The target is caffeoyl-CoA O-methyltransferase from Mesangiospermae.

Target sequence: MQVSPDQAQLLAILVQIQGAQRCIEVGIFTGYSSLAVALVLPEQGCLVACERDEKSIEVAKRYYDRAGVSSKVDVRHGKAADTLHSMIHNGEGCSYDFAFIDADKKMYHEYFELLLRLVRVGGVIVVDNVLWHGRVADTLANDSTTVSIRSFNESLFKDKRVDISMVPIGDGMTICRKR

Starting minibinder: MKMTIEEARELLKDMYEVHADANGLNIKYSEEMIDMQIDIYKAHGYDDLDSLEAILEAEYPEMYKEYKEAN

Predicted structure:
């Protein structure tokens, strides 16, 4: 599922309200969310954008140039988990203000754990596609993607390391604030 | 038959505006955001209107449904 325009608007507002300067995005795909965030970052701000698809990266870099935000977007080619592990290893823990997950749904548990190590106390992690067309509430929907999202949502509800609010915008977003 | 950039823009803008109208939203977007989306779709082989509608239905099922019902 891709970020809708109204979801992208919400992400940009969250970045602005928080005064975020250092951001992470797991997944570029159509670039809608990454461009929305980059446009509202301060001049010294940085968005680390994790993407494994080279075709998406090639297109995205051209559009970051055209929008004048290339200096603010650090595109990391490769598996997002590897990139996030490397950032932690390089001492970047607890140094990011904002993170957004919109990629492989089966990896949500791992991405969330890694991002929780990278964002500061009071930092924000947003998780997209948490309703999955309503299938997470349908006890007959047992495909692997739906099971993965349902499991993640249950785990997140109990997680005492964050305060959360699920917002029914687009295909559902959960906004998490690190305690 | 390949779509023009103008045909793709019109489709996407129409879909987004139908969604905004249906939900009472004031959505802001730039031409760069729309064009970026189109070019990434084309890079992945979605380069005619039938395939564009197929990926939009898959990725935005509720918005796409609103769009089809409006037209």
């Amino acid at each position: 599922m891709q970020v809708s325009p109204d979801q992208a608007q919400l992400l940009a507002i969250l970045v602005q309200i928080q005064g975020a300067q250092r951001c992470i995005e797991v997944g570029i795909f159509t670039g809608y969310s990454s461009l929305a965030v980059a446009l509202v970052l301060p001049e010294q701000g940085c968005l680390v954008a994790c993407e494994r698809d080279e075709k998406s990266i090639e297109v995205a870099k051209r559009y970051y140039d055209r929008a004048g935000v290339s200096s603010k977007v650090d595109v990391r080619h490769g598996k997002a988990a590897d990139t996030l592990h490397s950032m932690i290893h390089n001492g970047e823990g607890c140094s990011y203000d904002f993170a957004f997950i919109d990629a492989d749904k089966k990896m949500y548990h791992e991405y969330f754990e890694l991002l929780l190590r990278l964002v500061r106390v009071g930092g924000v992690i947003v998780v997209d596609n948490v309703l999955w067309h309503g299938r997470v509430a349908d006890t007959l929907a047992n495909d692997s993607t739906t099971v993965s999202i349902r499991s993640f949502n249950e785990s997140l509800f109990k997680d005492k390391r964050v305060d959360i609010s699920m917002v029914p915008i687009g295909d559902g977003m959960t906004i998490c604030r690190k305690r | 038959m390949k779509m023009t950039i103008e045909e793709a823009r019109e489709l996407l803008k129409d879909m987004y505006e139908v969604h905004a109208d249906a939900n009472g939203l004031n959505i802001k977007y730039s031409e760069e955001m729309i064009d970026m989306q189109i070019d990434i779709y084309k890079a992945h082989g979605y380069d005619d209107l039938d395939s564009l509608e197929a990926i939009l239905e898959a990725e935005y099922p509720e918005m796409y449904k609103e769009y089809k019902e409006a037209n």

All structures and binding outcomes described here are computational predictions, and none has been measured.

## Trial 1: L25K and E59D

With L25K and E59D in place, the binder was predicted to roughly match its parent, the starting design. K25 gave up leucine's contact with target D6. The shorter D59 still hydrogen-bonded to the backbone of target Q2 but lost target M1 and F29. These contacts appeared dispensable, although neither mutation was kept.

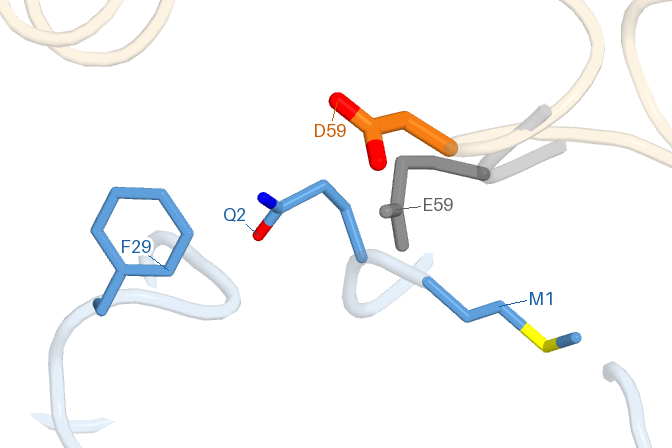
E59D beside target M1, Q2 and F29, with the old side chain gray, the new one orange and target residues blue. The close-ups each come from a single predicted structure, whose polar contacts are dashed; some don't hold up in repeat predictions, and the text doesn't count them.

## Trial 2: E32L and D35P

Predicted affinity after E32L and D35P stood below that of the parent, which was retained. In binder helix 2, E32 had only grazed the target, whereas D35 had rested against and hydrogen-bonded to target Y63. The mutant could not be placed reliably, perhaps because proline disturbed the helix.

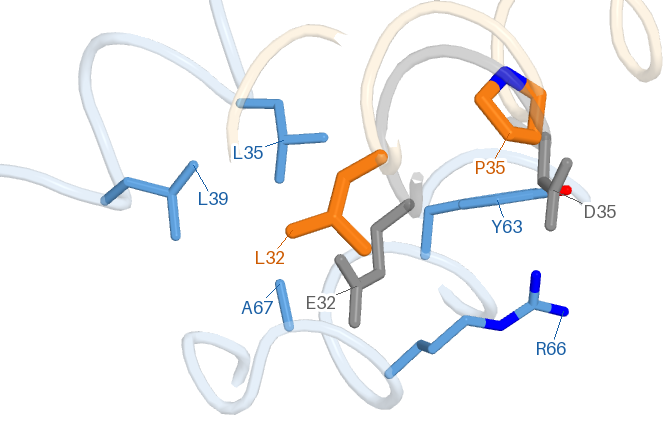
E32L and D35P with target L35, L39, Y63, R66 and A67.

## Trial 3: D35N and Y60P

The D35N/Y60P mutant was classified as strongly affinity-reducing in the prediction and was discarded. Binder Y60 had hydrogen-bonded to target Q2 and the V3 backbone, bonds that a proline side chain cannot make. With no dependable model of the complex, the effect of D35N remained unclear.

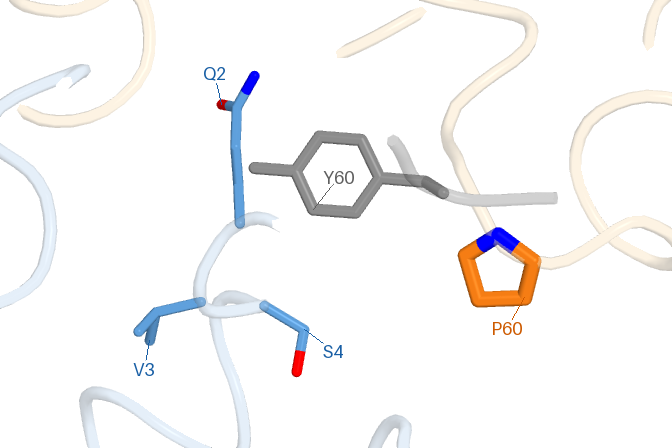
Y60P overlaid on the parent's pose, near target Q2, V3 and S4.

## Trial 4: D35I and Y60T

Carrying D35I and Y60T, the binder was predicted to fall far short of the parent, and its placement was uncertain. Threonine may have been too short to replace tyrosine against target Q2, V3 and S4, while isoleucine removed a charge beside target Y63. Both were dropped.

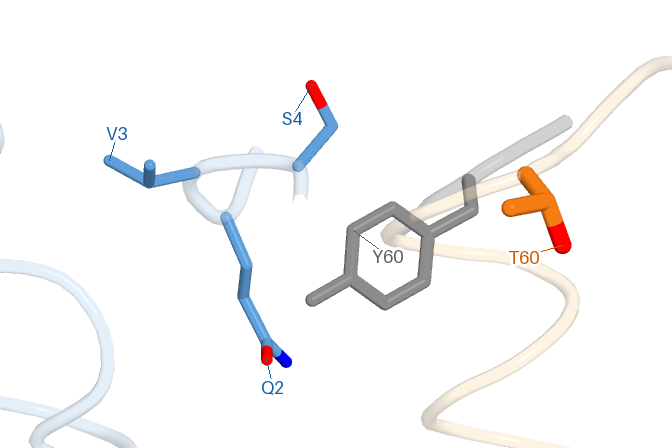
Y60T overlaid on the parent's pose, near target Q2, V3 and S4.

## Trial 5: H44Y and Y60H

Computed affinity after H44Y and Y60H rose above that of the parent. Binder Y44 kept the hydrogen bond to target D53, added one to target S56 and lay against target F29. In the binder loop, H60 bonded to both the side chain and backbone of target Q2. Either polar ring could have supplied the gain, and the double mutant became the parent.

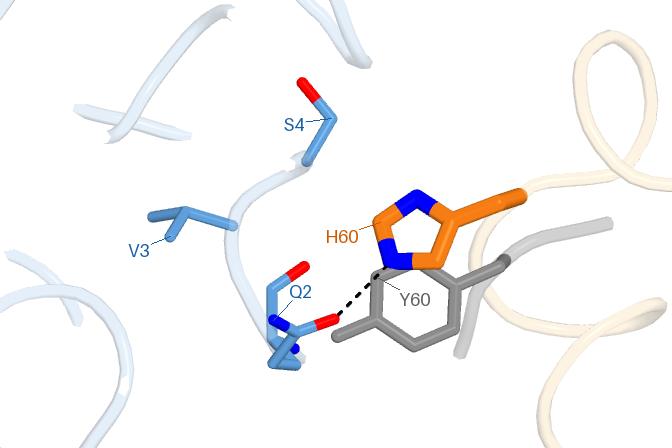
Y60H with target Q2, V3 and S4.

## Trial 6: I27Y and I40H

The prediction classed I27Y with I40H as strongly affinity-reducing, and the pair was rejected. Binder Y27 reached target D6, but its neighbours N26 and K28 lost their backbone hydrogen bonds to target Q9, suggesting that the larger ring displaced the loop. Binder H40 also lost isoleucine's contact with target V59.

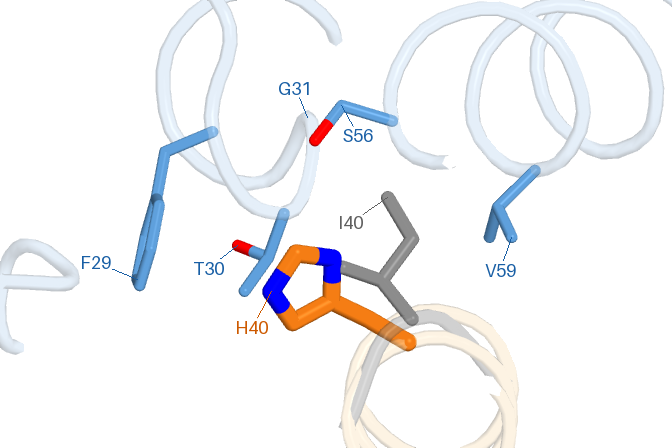
I40H among target F29, T30, G31, S56 and V59.

## Trial 7: D35N and M63I

With D35N and M63I, the binder was predicted to underperform the parent badly, and neither was kept. No clear binding arrangement emerged. Neutral asparagine could not preserve the parent's salt bridge from D35 to target R66, and branched isoleucine may have fitted target P5 less well than methionine.

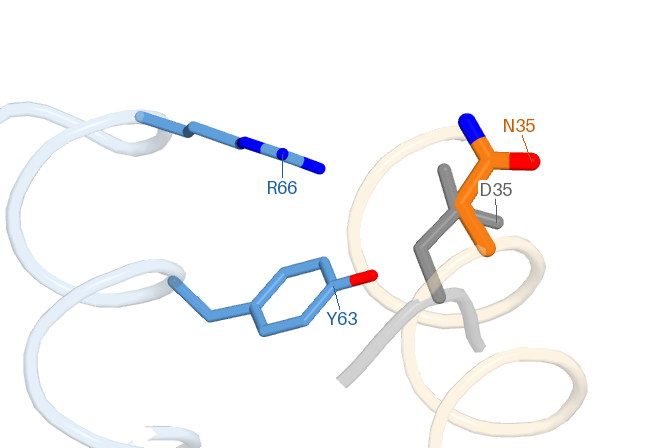
D35N beside target Y63 and R66.

## Trial 8: Y44F and E59D

Expected affinity after Y44F and E59D stood far below that of the parent, which remained in place. The complex could not be modelled with confidence, but phenylalanine lacks the hydroxyl through which Y44 had bonded to target D53 and S56. This seemed the likelier cause, since E59D had been tolerated in trial 1, albeit in another background.

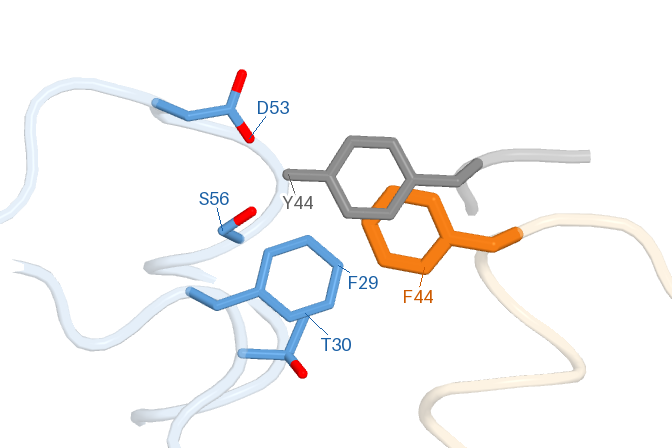
Y44F with target F29, T30, D53 and S56.

## Trial 9: I27N and M36W

The I27N/M36W mutant was computed to be strongly affinity-reducing and, lacking a reliable pose as well, was set aside. Binder M36 had nestled among target T30, G31, L35, A60, Y63 and Y64, where tryptophan was probably too bulky. I27N also removed a nonpolar partner for target P5.

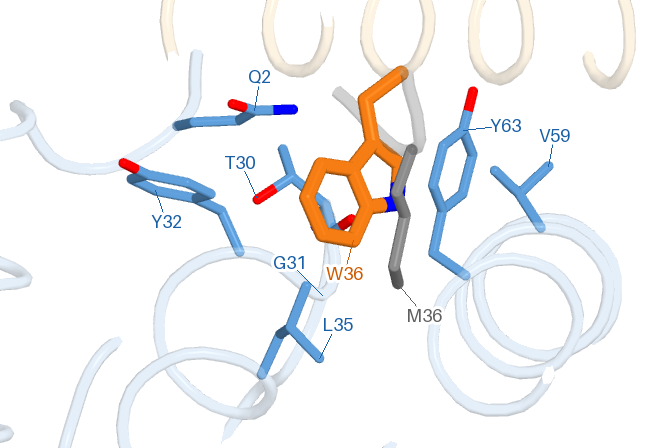
M36W with target Q2, T30, G31, Y32, L35, V59 and Y63.

## Trial 10: M33Q and Y44H

With M33Q and Y44H in place, the binder was predicted to outperform the parent. Q33 gave up methionine's contacts with target A36 and L39, but stayed against target Y32 and L35 and gained a hydrogen bond to the Y32 backbone. The restored binder H44 still bonded to target D53. The new amide bond may have helped, though it was not tested alone. Both mutations were carried forward.

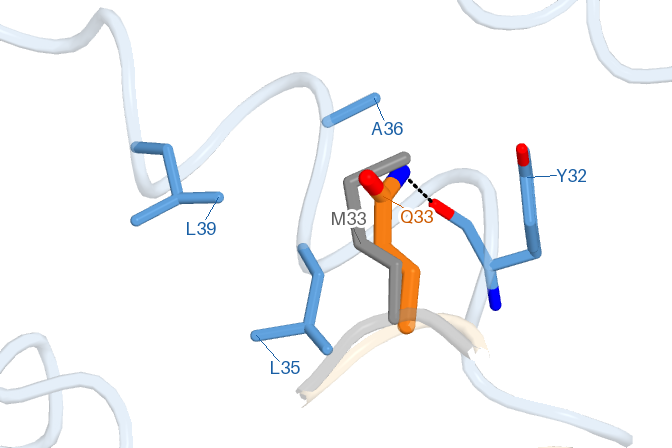
M33Q beside target Y32, L35, A36 and L39.

## Trial 11: I5M and I40Q

Modelled affinity after I5M and I40Q exceeded that of the parent. Q40 preserved contacts with target F29, T30 and V59 while hydrogen-bonding to the backbones of target F29 and S56. Nearby, binder D39 gained a salt bridge to target R62, and binder H44 a hydrogen bond to target S56. Because M5 only brushed target Y63, Q40 seemed the likelier contributor, although neither was isolated. This design became the parent.

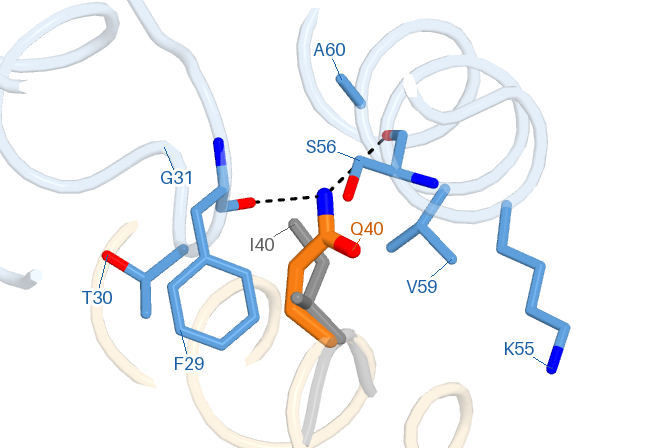
I40Q among target F29, T30, G31, K55, S56, V59 and A60.

## Trial 12: Y16F and D39A

Together, Y16F and D39A were predicted to be strongly affinity-reducing, and they were rejected. Both positions kept their packing partners. However, F16 lost the hydrogen bond to target Q2, and A39 lost the salt bridge to target R62 and the hydrogen bond to target Y63. Packing alone was apparently insufficient at one or both sites.

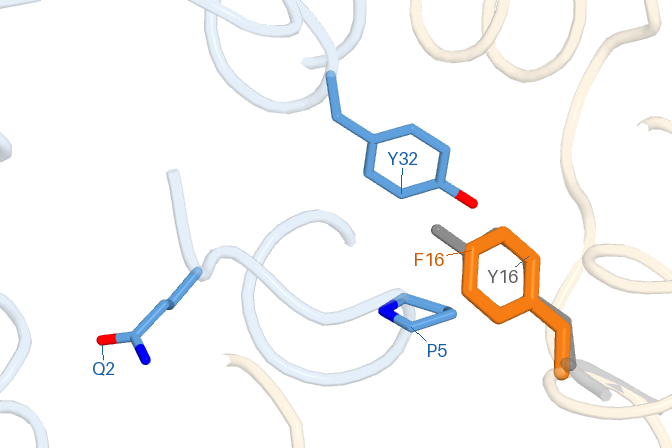
Y16F with target Q2, P5 and Y32.

## Trial 13: N26Q and M36D

Bearing N26Q and M36D, the binder was expected to perform far worse than the parent and was discarded. Its position on the target was unresolved. Binder N26 had engaged target Q9 through its backbone, which glutamine could also do, so burying a charge in the largely nonpolar site around binder position 36 was the more plausible problem.

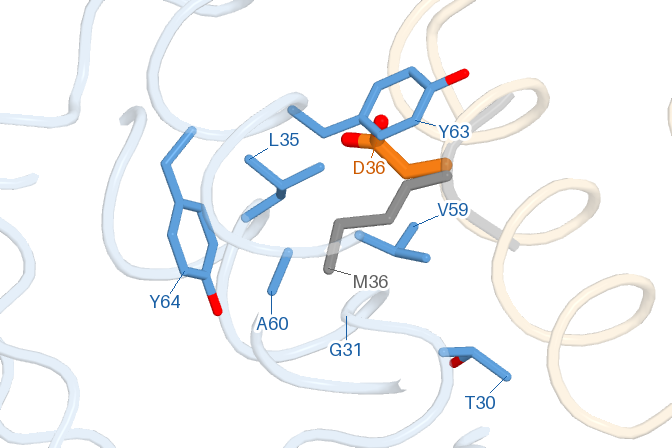
M36D overlaid on the parent's pose, among target T30, G31, L35, V59, A60, Y63 and Y64.

## Trial 14: H19Y and E59H

Predicted affinity after H19Y and E59H stood about level with that of the parent, which was retained. Y19 preserved the hydrogen bond to target D6 and added packing there. H59 still touched target M1 but lost the bonds to the target's M1 and Q2 backbone. The effects may have been small or may have cancelled.

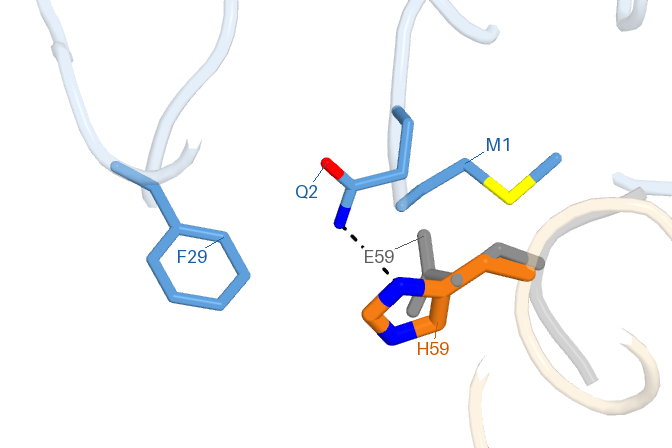
E59H beside target M1, Q2 and F29.

## Trial 15: Q33I and M36R

The Q33I/M36R mutant fell into the strongly affinity-reducing class by prediction and was not kept. Although no trustworthy complex was obtained, chemistry suggested two causes. I33 could not make glutamine's hydrogen bond to the target Y32 backbone, and R36 brought a long, charged side chain to methionine's nonpolar site.

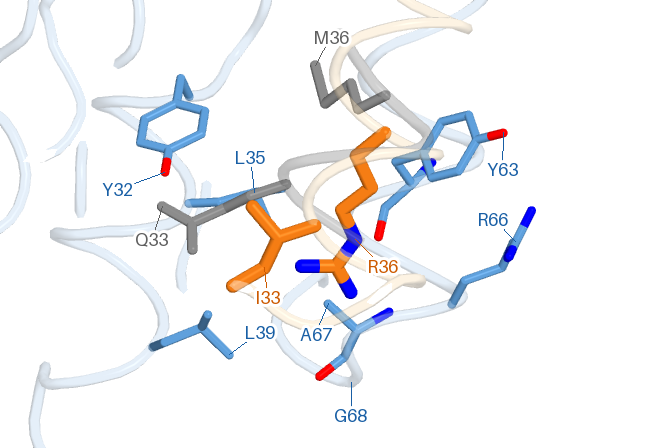
M36R and Q33I overlaid on the parent's pose, near target Y32, L35, L39, Y63, R66, A67 and G68.

## Trial 16: Y16N and Q40W

With Y16N and Q40W, the binder was predicted to trail the parent by a wide margin, and both were dropped. N16 lost tyrosine's contacts with target Q2, P5 and Y32. W40 hydrogen-bonded to target S56 but lacked glutamine's bonds to the target backbone. The binder shifted, perhaps to accommodate tryptophan, breaking the bonds from H19 to target D6 and from N26 to target Q9.

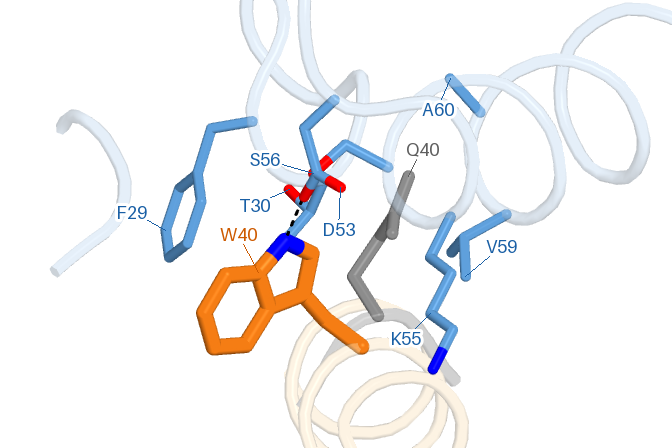
Q40W among target F29, T30, D53, K55, S56, V59 and A60.

## The resulting design

The best design came from trial 11. It differed from the start by I5M, M33Q, I40Q and Y60H and was predicted to bind far better, with a confidently modelled interface.

Final sequence: MKMTMEEARELLKDMYEVHADANGLNIKYSEEQIDMQIDQYKAHGYDDLDSLEAILEAEHPEMYKEYKEAN

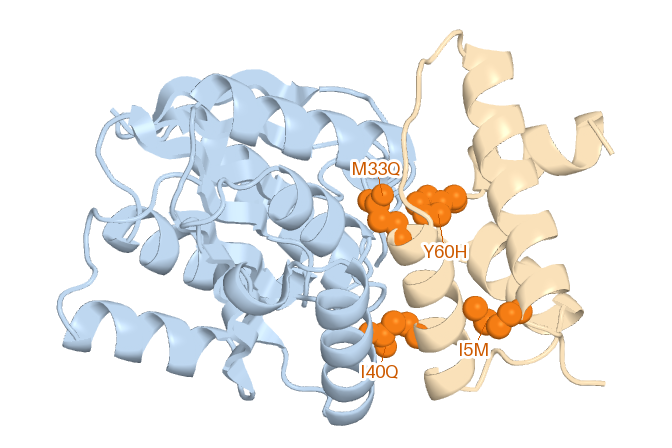
The final complex, with the target pale blue, the binder pale orange and side chains that differ from the start as orange spheres.

The predictions favored an interface built on binder helix 2, with flexible, nonpolar M36 seated among target L35, A60, Y63 and Y64. Around it, they favored side chains that both pack and hydrogen-bond: Q33 and Q40 against the target backbone, D39 against target R62 and Y63, and histidine or tyrosine at position 44 against target D53. Near the target's N terminus, the polar rings of binder Y16 and H60 engaged target Q2, while the backbone of binder N26 and K28 held target Q9. Binder positions 19, 25 and 59 appeared more tolerant.

Because mutations came in pairs, these assignments remained inferences. Within that limit, the predictions argued against charge or a bulky ring at binder position 36, rings at 40, proline or threonine at 60, replacing I27 or D35, and stripping the polar groups from positions 16, 39 and 44.